# Binding a helix and sheet surface of a DUF302 protein

An arginine stands out from a helix of the target, a DUF302 domain-containing protein from Halomonadaceae, offering both a charged tip and a long aliphatic stem. Beside that helix, β-strands present hydrophobic side chains and backbone groups available for hydrogen bonding. A 65-residue minibinder meets this surface with its first and second helices.

Target sequence: MRFLHLLAVATVGGLLSQPALAERDNGIEHLTSDTDFTTVVRQLNEALDDNGLNLMATVNHGQNAANNDLELAPTMTFIFGNPKAGTPMMQCQGSVALDLPQKMVVRETDEGVRLEWNDPHYLAERHGLESCDLPLDNIAGVLNDVAERAAK

Starting binder sequence: QTAFELLEELENLANQIIFYAQLIQYILEKTGDKEDLKEAVEELEETMEKFKEKKEEFLEAAKQQ

Structure prediction before any mutation:
Amino acid sequence: MRFLHLLAVATVGGLLSQPALAERDNGIEHLTSDTDFTTVVRQLNEALDDNGLNLMATVNHGQNAANNDLELAPTMTFIFGNPKAGTPMMQCQGSVALDLPQKMVVRETDEGVRLEWNDPHYLAERHGLESCDLPLDNIAGVLNDVAERAAK
Amino acid sequence: QTAFELLEELENLANQIIFYAQLIQYILEKTGDKEDLKEAVEELEETMEKFKEKKEEFLEAAKQQ
Repeated sequence: MRFLHLLAVATVGGLLSQPALAERDNGIEHLTSDTDFTTVVRQLNEALDDNGLNLMATVNHGQNAANNDLELAPTMTFIFGNPKAGTPMMQCQGSVALDLPQKMVVRETDEGVRLEWNDPHYLAERHGLESCDLPLDNIAGVLNDVAERAAK
Repeated sequence: QTAFELLEELENLANQIIFYAQLIQYILEKTGDKEDLKEAVEELEETMEKFKEKKEEFLEAAKQQ
């Protein structure tokens, strides 16, 4: 008599382990800073200017929420760009204008002040830019340098 | 054109003024930190002075057309 196979349910208790599907790459790069929100947003503004990036808008999501009696941790979006980098991308595929200019979010979390931005290679895959000769590694490097300087 | 380049600089400075206003509002409403407020106000004042200087340069360039 074989117990079975039902009791192989304990063996199948490995079903409690989630399939180890790789985390979906959603194209969000990030850093976390131990410095406070005021300092990070000030340093981000300075880093943009020092890298010759034009600040085009800031959106204070936290204040917009507060104005509507909603709770949101401090959250601000910086929208910035350089037409020399963005125009060739839009010439390759016009749809990329949906995700340009580049932007960076600064938000408070329990682990610190988080900076988040789009990976240019993710945007290139999303919009089919890979057949064009675009300096995606250089663009990614500049965004990372800006974020690291803001996080210091 | 120099005049167009000066207008572009004025636009960038205007966006900086907006950022510093938003920063001051955050400090006043969320932290109340007097040193941060003093520094942000000084940064706003410096940026507004730069804007005034670029505006004068633009007006002079526009007169020479």

All structures and effects here are computed rather than measured, with each outcome drawn from a comparison of predicted interfaces. In every round, substitutions are made in the parent sequence, meaning the best binder so far.

## The first helix across the site

Round 1 changes leucine 23 to tyrosine, where the leucine rests against Thr38 on the target helix. This is predicted to impair binding severely. The variant has no reliable placement on the target, so there are no new contacts to read, but a long aromatic ring may simply be too big for the space.

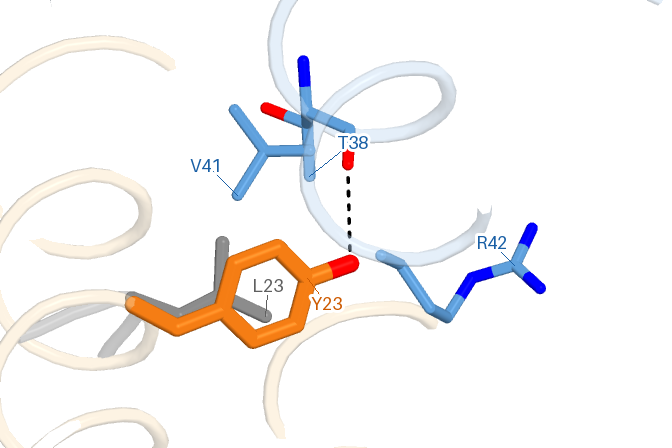
Leucine 23 to tyrosine, with the old side chain in gray, the new one in orange, and target Thr38, Val41 and Arg42 in blue. Here and below, any dashes link polar atoms that lie close in one sampled model; the discussion ignores those that don't recur across predictions.

Round 2 combines glutamine 16 to leucine with threonine 31 to tyrosine. The glutamine hydrogen-bonds to target Asn45, while the threonine only grazes target Thr38. The pair is predicted to be strongly deleterious, and again the binder's position is uncertain. Leucine cannot make the glutamine's hydrogen bond, but either substitution could be responsible.

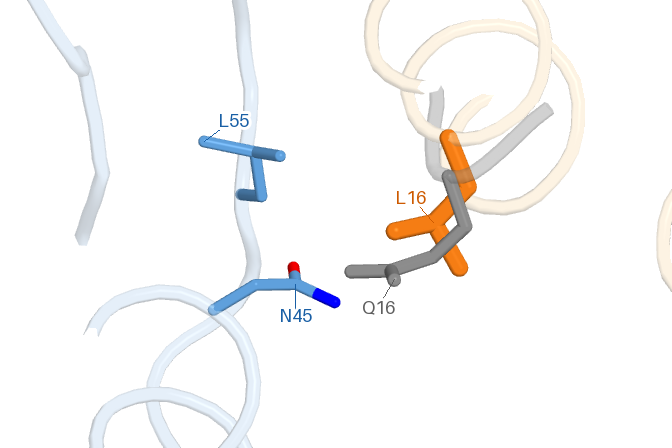
Glutamine 16 to leucine, beside target Asn45 and Leu55.

Round 3 takes asparagine 15 to isoleucine and glutamine 22 to arginine. The asparagine hydrogen-bonds to the backbone of target Leu55 and lies against Leu55 and Met56; the glutamine bonds to both backbone and side chain of target Thr58. Binding is predicted to diminish. Arg22 keeps the glutamine's bonds, whereas Ile15 keeps only the packing. Elsewhere, binder Phe19 loses target Met76 and binder Tyr20 loses its bond to target Asn45. The missing backbone bond is a plausible cost, though it is not isolated here.

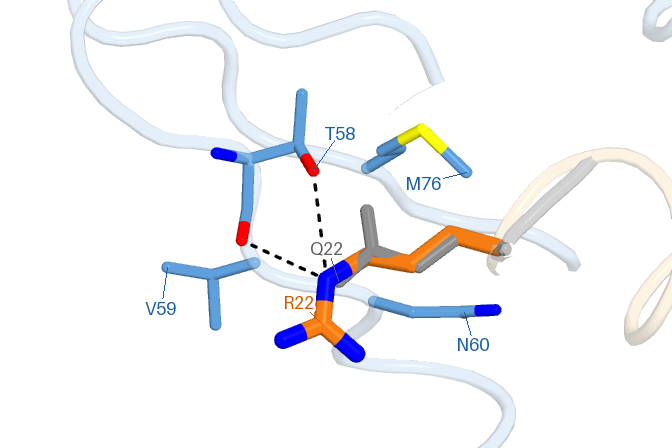
Glutamine 22 to arginine, with target Thr58, Val59, Asn60 and Met76.

Round 4 changes only threonine 31 to isoleucine, at that glancing contact with target Thr38. The substitution is predicted to diminish binding sharply, and no dependable complex emerges. So slight a contact does not explain so large an effect.

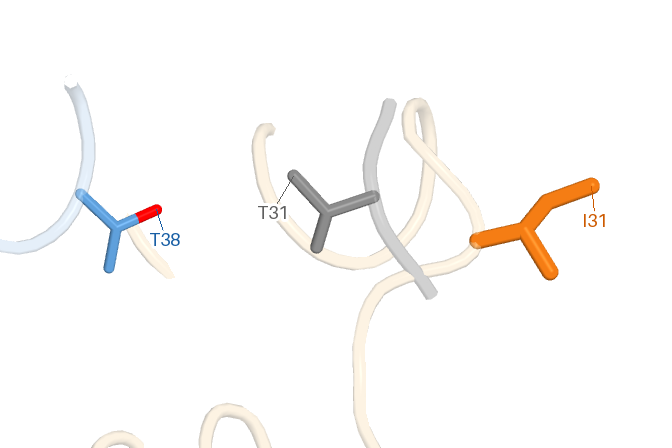
Threonine 31 to isoleucine near target Thr38, with the variant laid onto the parent's pose.

Round 5 pairs asparagine 12 to glutamine with phenylalanine 19 to histidine. The asparagine brushes target Asp49, Asn54 and Leu55, while the phenyl ring sits among target Val41, Asn45, Thr58, Met76 and Phe78. Together they are predicted to impair binding greatly. The binder cannot be placed with confidence, possibly because a smaller, polar imidazole suits this largely hydrophobic pocket poorly.

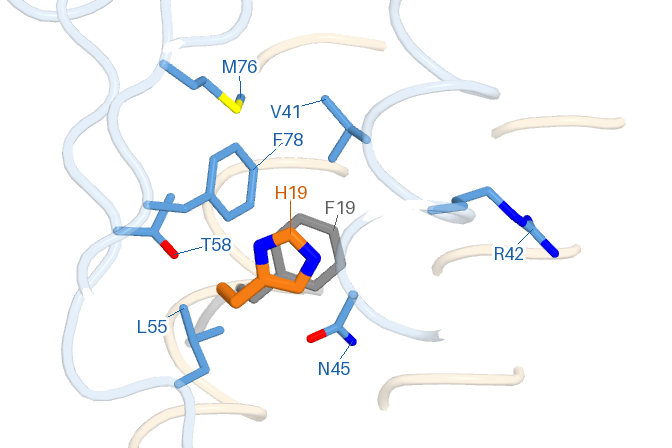
Phenylalanine 19 to histidine, among target Val41, Asn45, Thr58, Met76 and Phe78.

Round 6 makes asparagine 12 to glutamine alone, at the same light contacts with target Asp49, Asn54 and Leu55. It is predicted to improve binding, and Gln12 enters the parent sequence. The longer amide merely skims target Asn54, which leaves the gain unexplained. The result does point to His19 as the trouble in round 5, since nothing else separates the two variants.

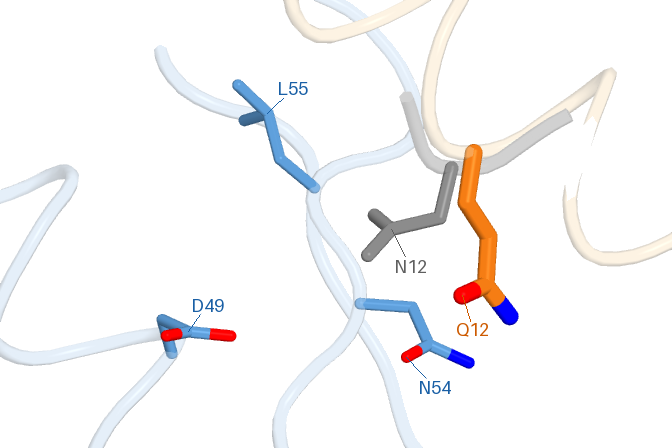
Asparagine 12 to glutamine, near target Asp49, Asn54 and Leu55.

## The strand backbone and target Asn45

Round 7 changes asparagine 15 to phenylalanine and glutamine 16 to leucine. In the current parent, Asn15 hydrogen-bonds to the backbone of target Leu55 and Met56, and Gln16 to target Asn45. The combination is predicted to be highly deleterious. Phe15 lies against those two strand residues, and Leu16 hardly reaches target Asn45 and Leu55. Hydrophobic contact apparently fails to repay the lost hydrogen bonds.

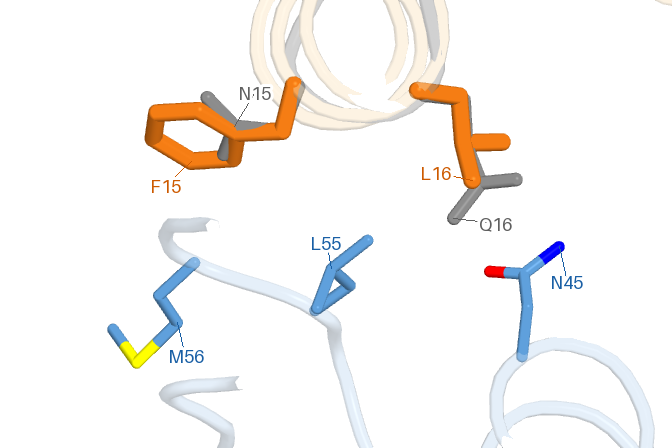
Asparagine 15 to phenylalanine and glutamine 16 to leucine, with target Asn45, Leu55 and Met56.

Round 8 takes asparagine 15 to aspartate, at the same backbone bonds, and tyrosine 20 to glutamate, where the tyrosine bonds to target Asn45. This is predicted to impair binding. Asp15 still touches target Met56 but makes no backbone bond, and Glu20 finds no lasting partner. Aspartate has asparagine's shape without its donor group, so it may be unable to satisfy a backbone carbonyl, though Glu20 could share the blame.

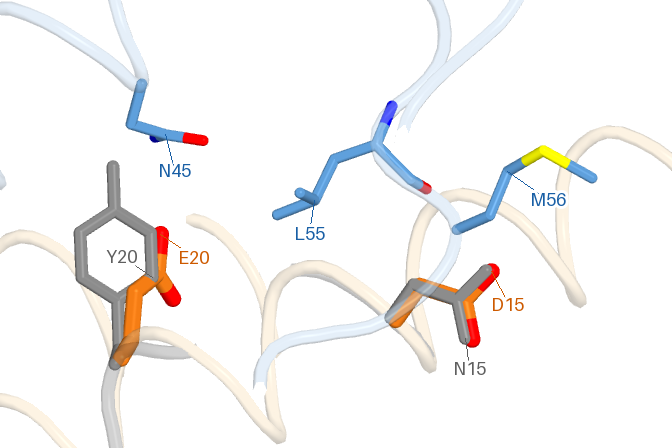
Asparagine 15 to aspartate and tyrosine 20 to glutamate, with target Asn45, Leu55 and Met56.

## Around target Thr58, Gln63 and Pro74

Round 9 swaps two acids for amides: glutamate 29 to glutamine and, on the second helix, aspartate 36 to asparagine. The glutamate grazes target Gln63. The aspartate rests on target Thr38, sits near the target's own Asp36, and bonds through its backbone to target Arg42. The prediction is for diminished binding. Gln29 brushes target Gln63 and Ala66, while Asn36 adds a bond to Arg42 but leaves Thr38. Binder Tyr20 also loses its bond to target Asn45. These losses may outweigh the relief of charge repulsion.

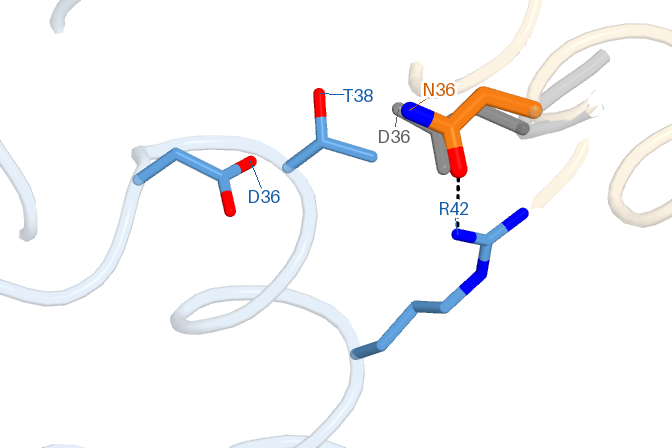
Binder aspartate 36 to asparagine, facing target Asp36, Thr38 and Arg42.

Round 10 changes glutamine 25 to leucine and lysine 30 to asparagine. The glutamine lies against target Gln63, and the lysine has no consistent contact. The pair is predicted to boost binding, and both join the parent sequence. Leu25 stays on Gln63, and Asn30 just reaches target Pro74. Binder Gln22 trades its bond to the target Thr58 backbone for one to Asn60, and binder Tyr26 gains a bond to target Glu108. Meanwhile, binder Phe19 leaves Thr58 and Tyr20 loses its bond to target Asn45. A small reseating of the helix may underlie the gain, which cannot be assigned to either substitution.

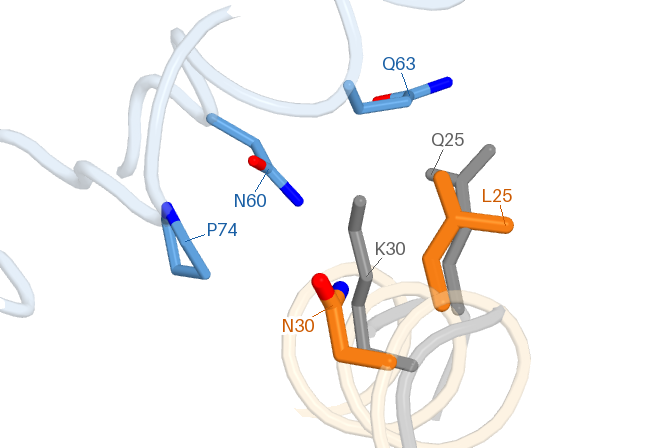
Glutamine 25 to leucine and lysine 30 to asparagine, with target Asn60, Gln63 and Pro74.

Round 11 shortens isoleucine 18 to valine, where the isoleucine makes faint contact with target Thr58. The change is predicted to be neutral, and the parent keeps Ile18. Valine touches Thr58 just as lightly, suggesting that the extra carbon does little at the interface.

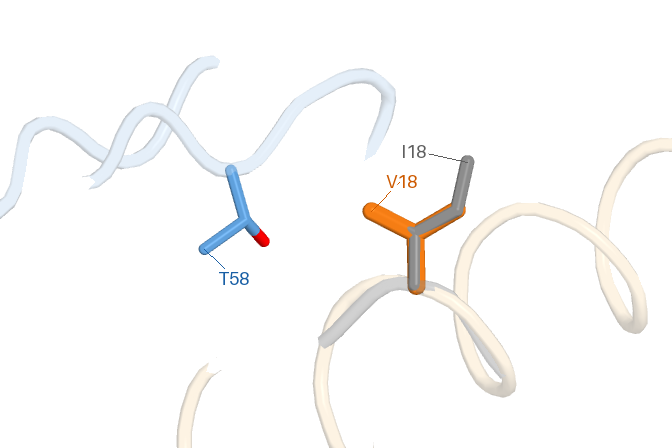
Isoleucine 18 to valine, beside target Thr58.

Round 12 turns tyrosine 26 to glutamine. The tyrosine nestles against target Phe37, Pro74 and Met76 and hydrogen-bonds to Glu108. Binding is predicted to be badly impaired. Of those partners, Gln26 retains only Phe37; binder Gln22 also shifts from target Asn60 back to Thr58, and binder Leu23 leaves target Thr38. A flexible amide probably cannot replace a ring that covers a hydrophobic patch while holding a hydroxyl out to an acid.

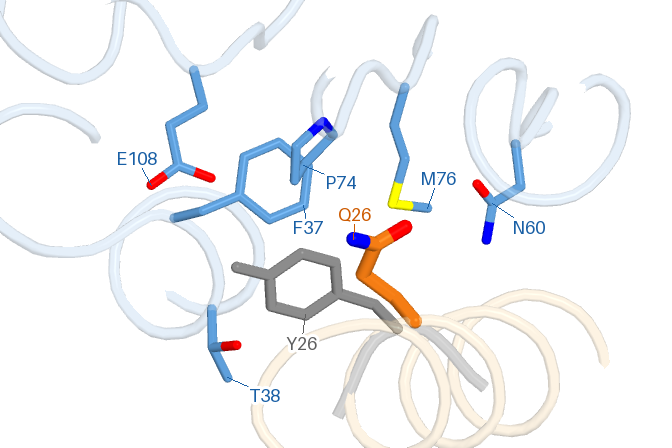
Tyrosine 26 to glutamine, with target Phe37, Pro74, Met76 and Glu108.

## The second helix and target Arg42

Round 13 combines aspartate 36 to histidine with glutamate 43 to lysine. The aspartate contacts target Thr38 and Arg42, and the glutamate forms a salt bridge with that arginine. These substitutions are predicted to diminish binding greatly. His36 keeps Thr38 but loses the backbone bond to Arg42, and Lys43 has no stable contact. Replacing an acid with a base beside the arginine is a likely cost, although the histidine may contribute.

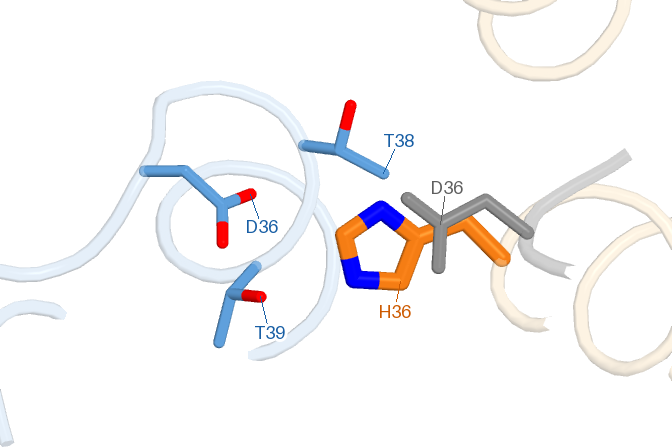
Binder aspartate 36 to histidine, near target Asp36, Thr38 and Thr39.

Round 14 changes glutamate 39 to methionine and alanine 40 to isoleucine. This glutamate also forms a salt bridge with target Arg42, which the alanine scarcely touches. The result is predicted to be strongly deleterious. Both new side chains press against the arginine, but the bridge from position 39 is gone, as is the bond from binder Gln22 to target Asn60. Nonpolar bulk seems a poor exchange for charge pairing here.

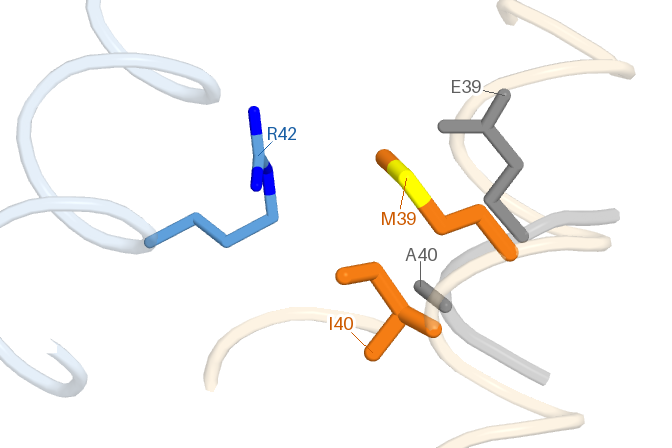
Glutamate 39 to methionine and alanine 40 to isoleucine, around target Arg42.

## The N-terminal half of the first helix

Round 15 takes phenylalanine 4 to alanine and glutamate 11 to isoleucine; neither original residue has a steady partner on the target. The pair is predicted to be beneficial, and both are carried forward. The new residues make no lasting contact either, while binder Leu23 gains target Val41 and binder Glu43 loses its salt bridge to target Arg42. These contacts offer no clear explanation, and the effect may be indirect.

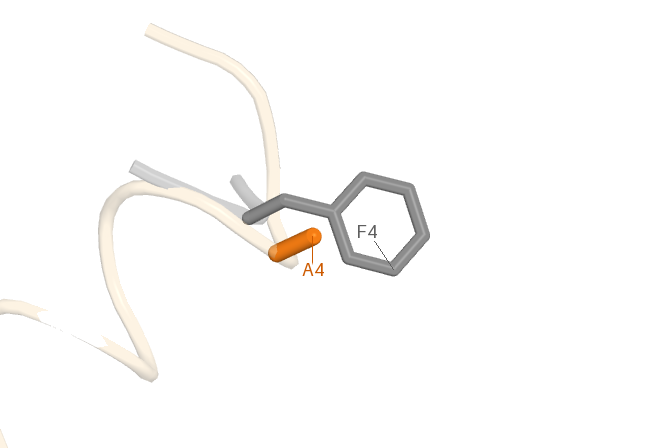
Phenylalanine 4 to alanine, with no target residue close enough to be drawn.

Round 16 changes asparagine 15 to valine, where the asparagine bonds to the backbone of target Leu55 and rests on Met56. This is predicted to impair binding, so the parent keeps Asn15. Val15 lies against both residues without the hydrogen bond, and binder Gln22, Leu23 and Tyr26 each lose some packing. Every replacement tried here forfeits the backbone bond, and this single substitution is the clearest sign that the amide matters.

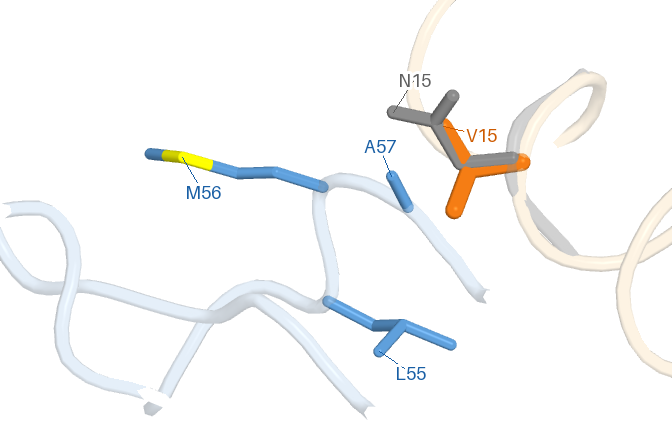
Asparagine 15 to valine, with target Leu55, Met56 and Ala57.

## The whole interface

The best design comes from round 15. It carries Ala4, Ile11, Gln12, Leu25 and Asn30, has a confidently modelled interface, and is predicted to bind far better than the starting binder.

Final binder sequence: QTAAELLEELIQLANQIIFYAQLILYILENTGDKEDLKEAVEELEETMEKFKEKKEEFLEAAKQQ

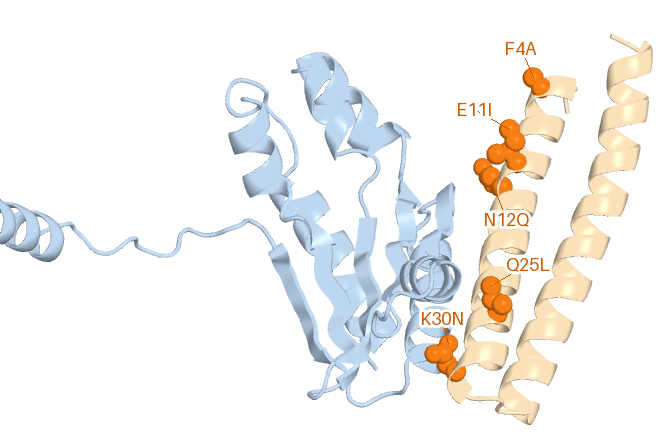
The final complex, with the target in pale blue, the binder in pale orange, and side chains that differ from the start as orange spheres.

The predictions favor a hydrophobic ridge along the binder's first helix. This means phenylalanine at 19 against target Val41, Asn45, Leu55 and Phe78, a leucine-sized residue at 23 against target Thr38 and Val41, and tyrosine at 26 covering target Phe37, Pro74 and Met76 while bonding to Glu108. Binder Leu25 and Ile27 add packing on target Gln63 and Thr38.

Alongside the ridge, they favor neutral amides at 15, 16 and 22, which hydrogen-bond to the target's Leu55 backbone, Asn45 and Asn60, respectively. On the second helix they favor acids, with Asp36 resting on target Thr38 and Glu39 pairing with target Arg42.

Single substitutions argue against valine at 15, tyrosine at 23, glutamine at 26 and isoleucine at 31, and comparison implicates histidine at 19. Paired substitutions caution, less directly, against leucine at 16 and against removing the acids near target Arg42. The predicted gains all come from positions at or beyond the rim of the interface, with the central side chains left in place.